Substitutions in an antibody Fv against a GFA family protein

The target is a GFA family protein from Actinomycetes: MTEQGPHTGGCLCGNIRYEAVGPIDFPHVCSCEHCQRRSGAPVTAWVDVPIDGFRWLGPGGEPTWYYTFSDTKRGFCAICGSSVSAQDEGADTMGLAMMSLDEHRHIVPQSQSFRNDAVSWLPHVPWRP

The starting Fv, numbered sequentially along each chain, is: VH: QVQLVQSGAEVKKPGASVKVSCKASGYTSLDYEIHWVRQAPGQGLEWVGWISMGLRAKFYAQKFRGRVTMTRDTSISTAYMELSRLRSDDTAVYYCARRPIKRPEGKKQDWPWGRGTLVTVSS VL: QAVLTQPPSVSGAPGQRVTISCTGSSSPIGRVLYIHWYQQLPGTAPKLLIYENSKRASGVPDRFSGSKSGTSASLAITGLQAEDEADYYCQSPIQRQYARVFGGGTQLTVL

Here is the predicted structure of the unmutated complex.
Amino acid sequence: MTEQGPHTGGCLCGNIRYEAVGPIDFPHVCSCEHCQRRSGAPVTAWVDVPIDGFRWLGPGGEPTWYYTFSDTKRGFCAICGSSVSAQDEGADTMGLAMMSLDEHRHIVPQSQSFRNDAVSWLPHVPWRP
Amino acid sequence: QVQLVQSGAEVKKPGASVKVSCKASGYTSLDYEIHWVRQAPGQGLEWVGWISMGLRAKFYAQKFRGRVTMTRDTSISTAYMELSRLRSDDTAVYYCARRPIKRPEGKKQDWPWGRGTLVTVSS
Amino acid sequence: QAVLTQPPSVSGAPGQRVTISCTGSSSPIGRVLYIHWYQQLPGTAPKLLIYENSKRASGVPDRFSGSKSGTSASLAITGLQAEDEADYYCQSPIQRQYARVFGGGTQLTVL
């Protein structure tokens, strides 16, 4: 059973903070080319939380939004550059950067999106020997 | 007045390639996508993919990966869709449609479509 | 993967109300998001009617309305007119997959 929260998190500098009530769902990594270029990393890690229990509560309010494709926007802190969220328009969930959660060490990605875009030198998630 | 002007009808043999163009006149910025949608005779609409005019991003429906290439020339606001190794079941009207990336609150949308380009693949 | 299911046809008499349903998957993988509706008159390109579940596109009369609850959406046409005889398609972006999907289309006949 996924813990109901509240789950807290935010950016490196504390300007962007959030609270999420409800289960953490869909822990995964993404290796699409856009995620790679935006982050400079070969994979990025994400979870979903219910939008109904989610709120921004830091001194900076909402993150700065960058609109990538139709129907998707990416939230980051304009002060420290931290990526904190991704939101598909019309979704009933908020996507959160897994590593932006204050308590994240217990969360294990269960799948990898866009495996065909992944670099060859990094094993896929979940790893299978 | 915003218009999408597509290239003319094409007749091709199986195994050939076709390249359809879509010029988006009347826009002053490149903050939109061009979506390609086809409709075989008597059939419904089938999404082929999209290309961003202003970003380095595109995405193809899985069915068409390996056969479709989407490109654009931003200097003339034109998107292109090329489909290779044509088969008779690729016969369809191919539409382009404009989709803005940002949709400001309170602004009514008009996601225009081109008139379509008939591609006929026959032996 | 993601599928939008529409009835193949609906009919109504002039002046009546008709509805067209559009039902998507509730699965976390391939979940449909906003529903958009397009009208295609015979021999013409599709035209946007409703975007983002319920917002009317420019120039679309008030008698066209849309709604969505969960994975089920509906297009309603009131005061049905002969010129409404057309094919109607729902479409959705698919969550986290960058893809789009159309419903199979619904042929509306005005009796």
């Amino acid at each position: 059973m996924t813990e109901q929260g509240p789950h807290t998190g935010g950016c490196l500098c504390g300007n962007i903070r959030y609270e999420a009530v409800g289960p953490i769902d869909f822990p995964h990594v993404c290796s699409c080319e856009h995620c790679q270029r935006r982050s400079g990393a070969p994979v990025t890690a994400w979870v979903d939380v219910p939008i109904d229990g989610f709120r921004w509560l830091g001194p900076g309010g909402e993150p700065t939004w960058y609109y990538t494709f139709s129907d998707t926007k990416r939230g980051f802190c304009a002060i420290c550059g931290s990526s904190v969220s991704a939101q598909d328009e019309g979704a009933d969930t908020m996507g959160l950067a897994m590593m932006s959660l204050d308590e994240h060490r217990h969360i294990v990605p269960q799948s990898q999106s866009f495996r065909n875009d992944a670099v060859s030198w990094l094993p896929h998630v979940p790893w299978r020997p | 007045q915003v218009q999408l002007v597509q290239s003319g009808a094409e007749v091709k043999k199986p195994g050939a390639s076709v390249k359809v163009s879509c010029k988006a006149s009347g826009y002053t910025s490149l903050d939109y996508e061009i979506h390609w949608v086809r409709q075989a005779p008597g059939q419904g609409l089938e999404w082929v993919g999209w290309i961003s005019m202003g970003l380095r991003a595109k995405f193809y429906a899985q069915k068409f990966r390996g056969r479709v290439t989407m490109t654009r020339d931003t200097s003339i606001s034109t998107a292109y869709m090329e489909l290779s190794r044509l088969r008779s079941d690729d016969t369809a009207v191919y539409y382009c449609a404009r989709r803005p990336i940002k949709r400001p609150e309170g602004k009514k949308q008009d996601w225009p479509w081109g008139r379509g380009t008939l591609v006929t693949v026959s032996s | 993967q993601a599928v939008l299911t529409q009835p193949p046809s609906v009919s109504g008499a002039p002046g009546q109300r008709v509805t067209i349903s559009c039902t998507g998957s509730s699965s976390p993988i391939g979940r449909v998001l906003y529903i958009h509706w397009y009208q295609q008159l015979p021999g013409t390109a599709p035209k946007l009617l409703i975007y983002e579940n319920s917002k009317r596109a420019s120039g679309v009369p008030d008698r066209f309305s849309g709604s969505k609850s969960g994975t089920s959406a509906s297009l309603a046409i009131t005061g049905l007119q002969a010129e409404d005889e057309a094919d109607y398609y729902c479409q959705s972006p698919i969550q986290r997959q960058y893809a789009r999907v159309f419903g199979g289309g619904t042929q509306l006949t005005v009796l």

All structures and binding effects here are computed, not measured, and could be mistaken.

The first trial is VH R99Y + VL P93R + VL R96G + VL Y98M. On the target, VH R99 touches S70 and pairs with D71, VL P93 rests on D71, VL R96 bridges D48 and D88, and VL Y98 covers C32, F69 and F114. In this mutant, predicted binding is preserved, and the start remains the running best. VH Y99 hydrogen bonds to D71, VL R93 engages T72 and D88, VL G96 forfeits both salt bridges, and VL M98 keeps F69 and F114. Gains and losses may cancel.

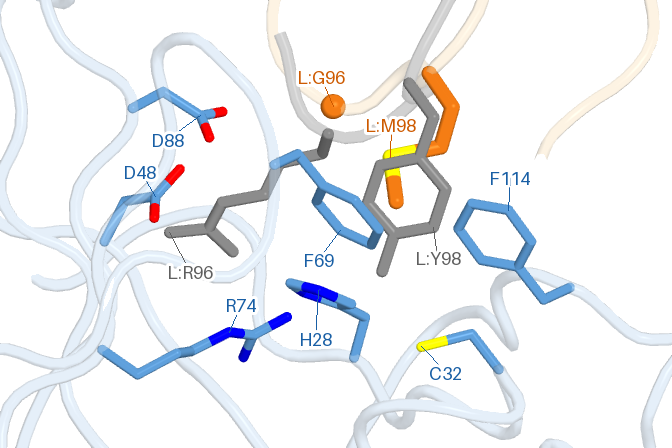
VL Y98M and VL R96G near target D48, F69, D88 and F114, with old side chains gray, new ones orange and target residues blue. The close-ups each come from a single predicted structure, whose polar contacts are dashed; a bond that most other predictions lack is treated as absent in the text.

VL R100Y replaces an arginine that bonds to target S70 and D71. Under this substitution, the modelled interface becomes neither stronger nor weaker, and it is set aside. The tyrosine hydrogen bonds to both residues and leans on F69, perhaps offsetting the lost charge pair.

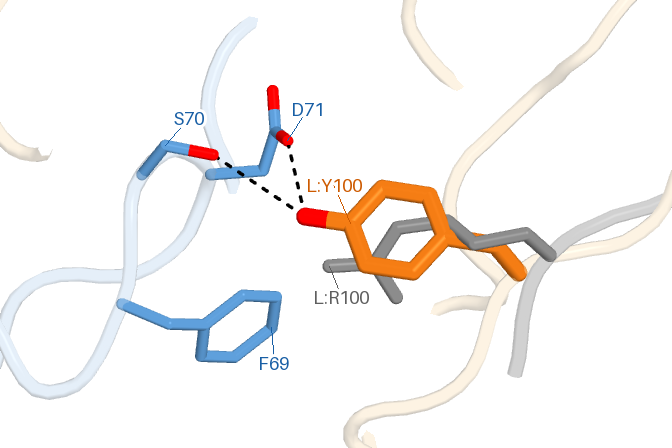
VL R100Y beside target F69, S70 and D71.

Next comes VH R103Y + VL Y34D + VL R96K + VL R100G. The three arginines hold target D48, D71, D88 and E89 between them, and VL Y34 lies against E89 and G90. Scoring suggests far poorer predicted binding. No reliable pose emerges, but removing positive charge and adding a carboxylate probably suits this acidic surface badly.

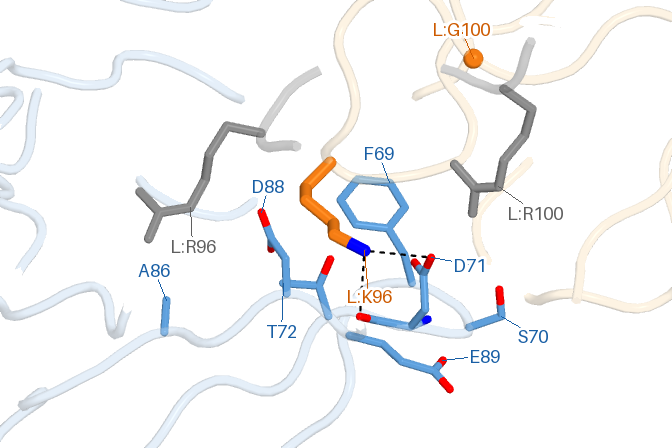
VL R96K and VL R100G near target S70, D71, D88 and E89.

VL R96H changes only the arginine bridging target D48 and D88. Predicted binding is enhanced, and this mutant becomes the running best. The histidine keeps the backbone hydrogen bond to D88, hydrogen bonds to D48 and rests against F26. A compact polar ring apparently serves this partly aromatic, partly acidic spot better than a long cation.

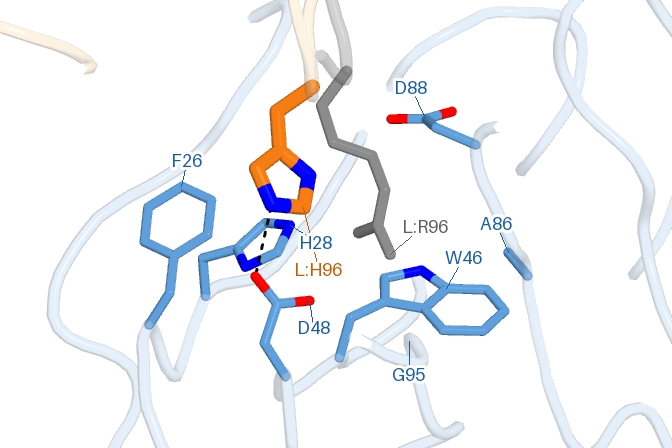
VL R96H among target F26, D48 and D88.

VH E33R + VH K102M + VL R31H + VL L33E alters a glutamate hydrogen bonded to target S70, a lysine against Y67, an arginine paired with D92 and a leucine over D88 and A91. Under these substitutions, the interface is expected to become much weaker. The pose is too uncertain to read, though a glutamate facing D88 and the loss of the S70 bonds are plausible costs.

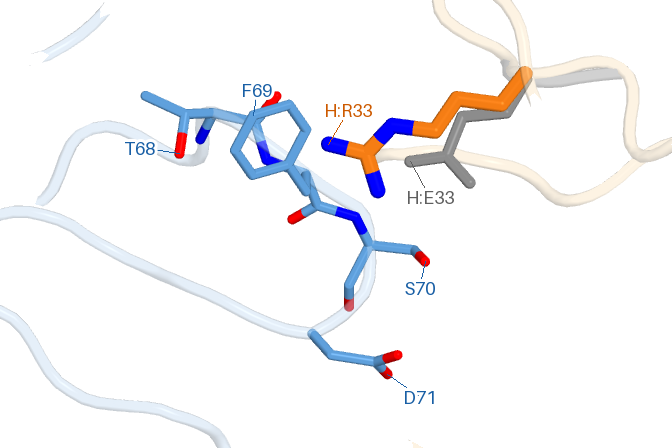
VH E33R laid onto the earlier design's pose, near target T68, F69, S70 and D71.

In VH R99Y + VL H96S, the outgoing arginine contacts target S70 and D71, and the histidine F26, D48 and D88. Scoring the pair suggests poorer binding in the model. VH Y99 only grazes S70, and VL S96 retains just the backbone bond to D88. Serine seems too short to reach F26 and D48, although either substitution could contribute.

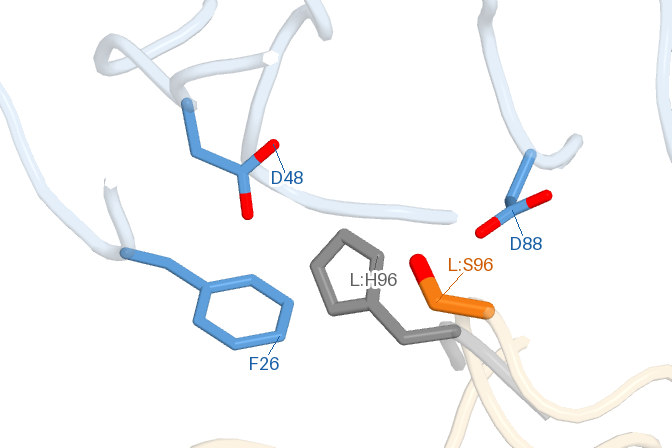
VL H96S with target F26, D48 and D88.

The following trial is VH G54N + VH A57D + VL P93R + VL Y98R. The glycine has no lasting contact, the alanine touches target F69, the proline D71, and the tyrosine C32, F69, R74 and F114. The mutant shows enhanced predicted binding, and all four are carried forward. VH N54 stays unengaged, VH D57 hydrogen bonds to target H34, and VL R98 lies on F69 and F114. VL R93 touches F69, bonds to T72 and the D71 backbone, and pairs with D88. That network is an attractive explanation, but its share is not isolated.

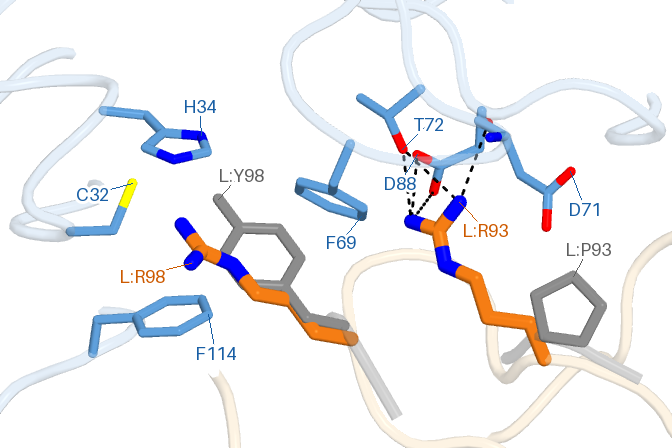
VL Y98R and VL P93R near target F69, D71, T72, D88 and F114.

VL A99R replaces an alanine with no regular partner on the target. Under it, the computed interface is about as strong as before, so the alanine stays. The arginine finds no partner either, and extra positive charge probably does little without an acid in reach.

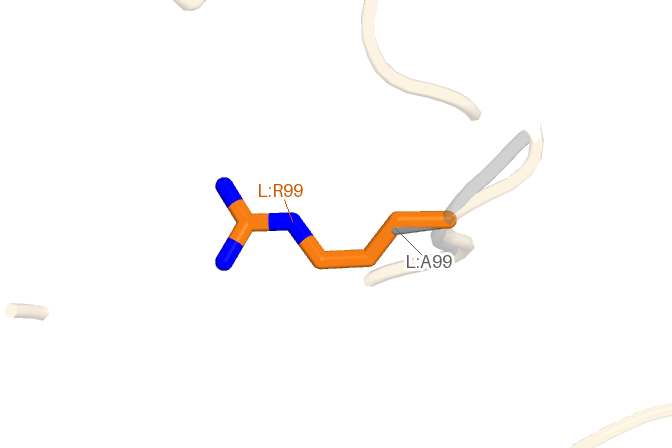
VL A99R, with no target residue close enough to draw.

VH P104E changes a CDR-H3 proline that also makes no persistent contact. Scoring suggests unchanged predicted binding, and the running best stands. The glutamate likewise stays off the target, presumably why its charge is tolerated.

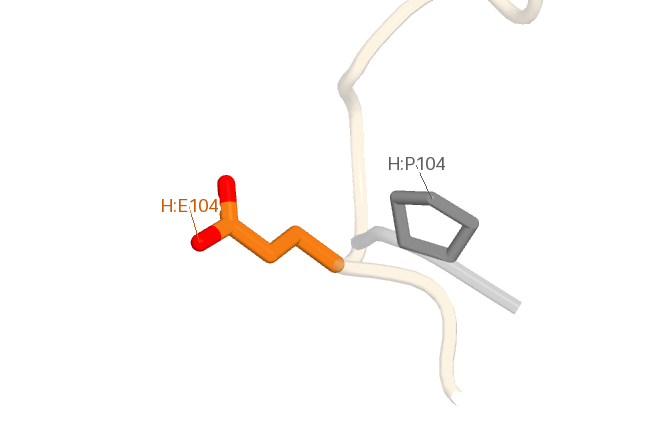
VH P104E, with no target residue near enough to show.

VH D57R + VL L33I replaces the aspartate bonded to target H34 and the leucine on D88 and A91. Predicted binding is diminished in this mutant. VL I33 keeps the same neighbors, whereas VH R57 touches H34 without the hydrogen bond, and VH E33 loses its packing against S70. The charge reversal is the likelier cause, since an arginine side chain cannot accept a hydrogen bond from histidine.

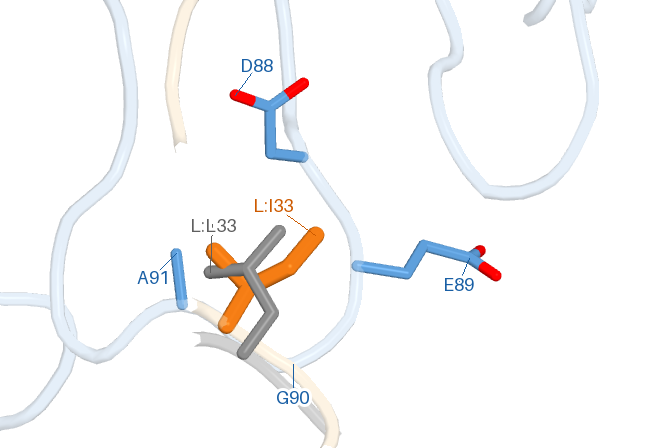
VL L33I against target D88, E89, G90 and A91.

In VH R99Y + VL R98F, the first arginine pairs with target D71 and the second lies across F69 and F114. Under this pair, the interface is predicted to become stronger, giving a new running best. VL F98 meets the same two rings, plausibly a better match than a charged side chain, while VH Y99 has no stable contact. Elsewhere VH F59 gains F69, VH R65 pairs with D117 and VL P28 reaches F26, as some VH contacts with Y67, F69 and S70 lapse. The benefit may partly reflect this resettling.

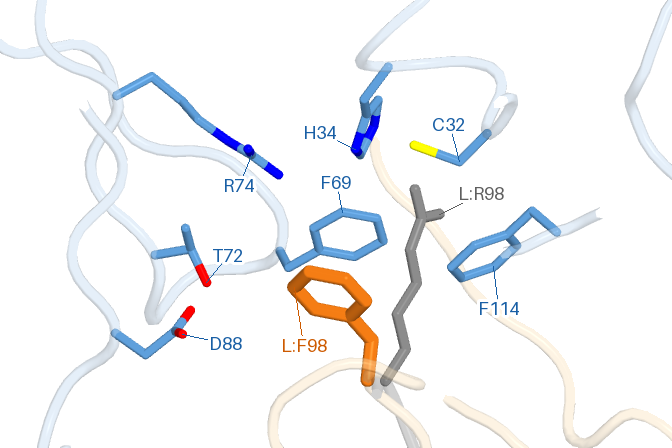
VL R98F near target H34, F69, R74 and F114.

VL F98M + VL R100Y replaces that phenylalanine on target F69 and F114, along with an arginine paired with D71. Scoring points to far poorer predicted binding. VL M98 still meets both rings, but VL Y100 merely brushes S70, and salt bridges to D25 and E89 disappear as VH R103 turns to D71. VL R100Y alone was tolerated earlier, so the arginine may matter more with VH R99 gone, or methionine may be a poor stand-in for the ring.

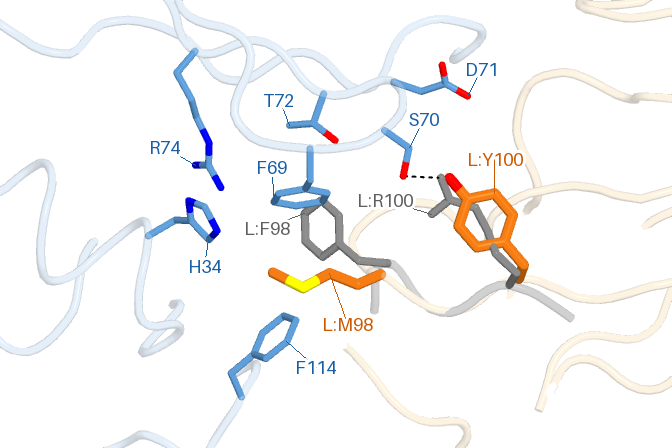
VL F98M and VL R100Y near target F69, S70, D71 and F114.

VH E33D + VH R103I shortens the acid bonded to target S70 and replaces the arginine paired with E89. The mutant's predicted binding is greatly diminished. VH D33 keeps the hydrogen bond while VH I103 loses hold of the target, making the missing salt bridge the leading suspect.

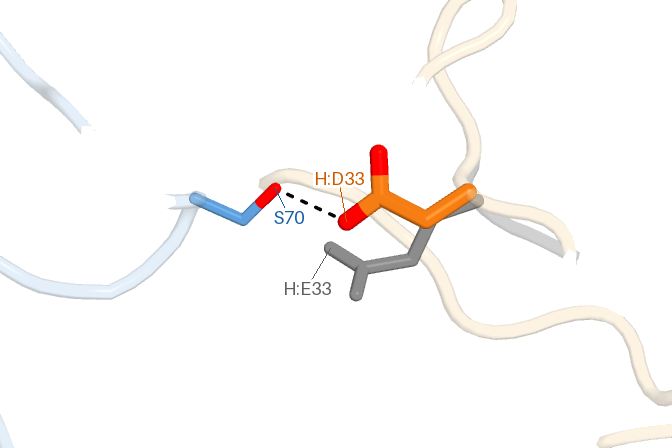
VH E33D beside target S70.

In VL Y34H + VL R93F, the tyrosine starts on target E89 and G90, and the arginine ties together D71, T72 and D88. Under these substitutions, the modelled interface becomes weaker. The new histidine keeps the tyrosine's neighbors, but VL F93, lying against F69 and D71, cannot replace the polar bonds, which probably explains much of the loss. VL R31 also releases D25 and D48, and VH D57 trades target H34 for Y66.

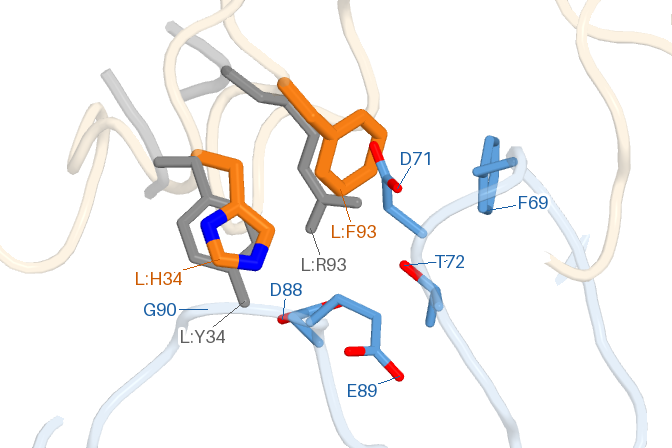
VL R93F and VL Y34H near target D71, T72, D88, E89 and G90.

VH R103K + VL P28S + VL G30R + VL R100Y changes, in order, the partner of target E89, a proline on F26, an unengaged glycine and a partner of D71. Scoring suggests much poorer computed binding. VH K103 switches to D71, VL S28 and VL R30 hold nothing, VL Y100 only skims S70, and VL R31 loses D25 and D48. Both CDR-L1 and CDR-L3 appear to suffer, so no single cause stands out.

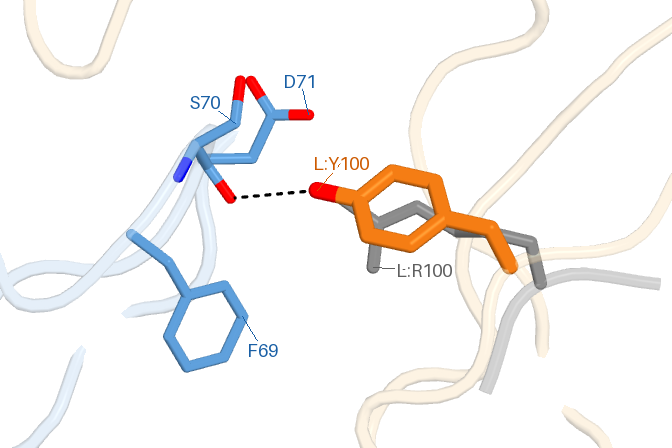
VL R100Y with target F69, S70 and D71.

VH R103K on its own changes the arginine paired with target E89. Predicted binding is preserved in this mutant, and the running best keeps its arginine. Lysine makes the same salt bridge, suggesting that charge is what counts here and that the preceding loss involved the VL substitutions.

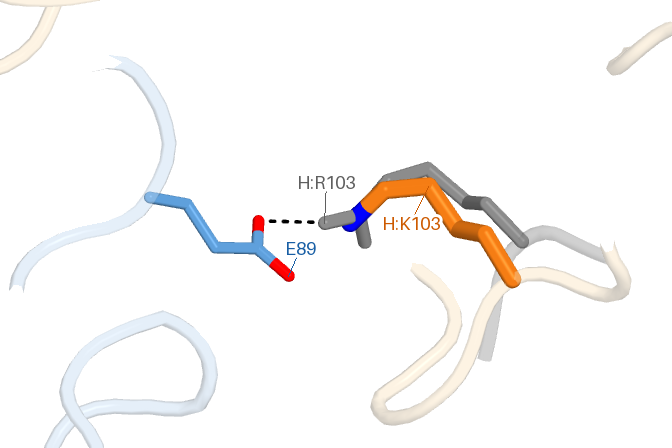
VH R103K beside target E89.

The overall best design carries VH G54N + VH A57D + VH R99Y + VL P93R + VL R96H + VL Y98F. Its interface is confidently modelled, and it is predicted to bind far better than the start: VH: QVQLVQSGAEVKKPGASVKVSCKASGYTSLDYEIHWVRQAPGQGLEWVGWISMNLRDKFYAQKFRGRVTMTRDTSISTAYMELSRLRSDDTAVYYCARYPIKRPEGKKQDWPWGRGTLVTVSS VL: QAVLTQPPSVSGAPGQRVTISCTGSSSPIGRVLYIHWYQQLPGTAPKLLIYENSKRASGVPDRFSGSKSGTSASLAITGLQAEDEADYYCQSRIQHQFARVFGGGTQLTVL

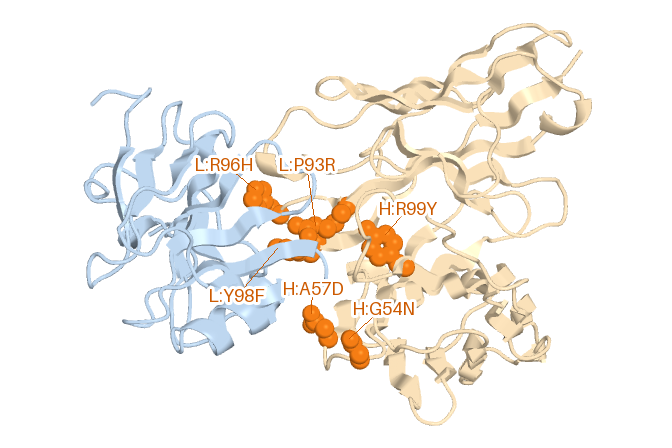
The whole complex, with the target pale blue, the binder pale orange and side chains that differ from the start as orange spheres.

The predictions favor positive side chains placed directly against this target's acids: arginine at VL 93 for D71 and D88, at VL 100 for D71 and at VL 31 for D25 and D48, with arginine or lysine at VH 103 for E89. Framework VH R65 adds a bridge to D117. They favor rings against the target's phenylalanines, with VH W50 on F69, and VH F59 and VL F98 on both F69 and F114. Histidine at VL 96, serving F26 and D48 together, is the only gain shown by a single substitution. Acids appear to fit where they accept hydrogen bonds, as VH E33 does from target S70 and VH D57 from target H34.

The cautions rest on combined substitutions and are less certain. The predictions disfavor uncharged residues at VL 93 and VH 103, replacing VL R100 once VH R99 is gone, serine in place of VL H96, charge reversal at VH 33 or VH 57, and carboxylates at VL 33 or VL 34, which face target D88 and E89. Charge added out of the target's reach brings no predicted gain.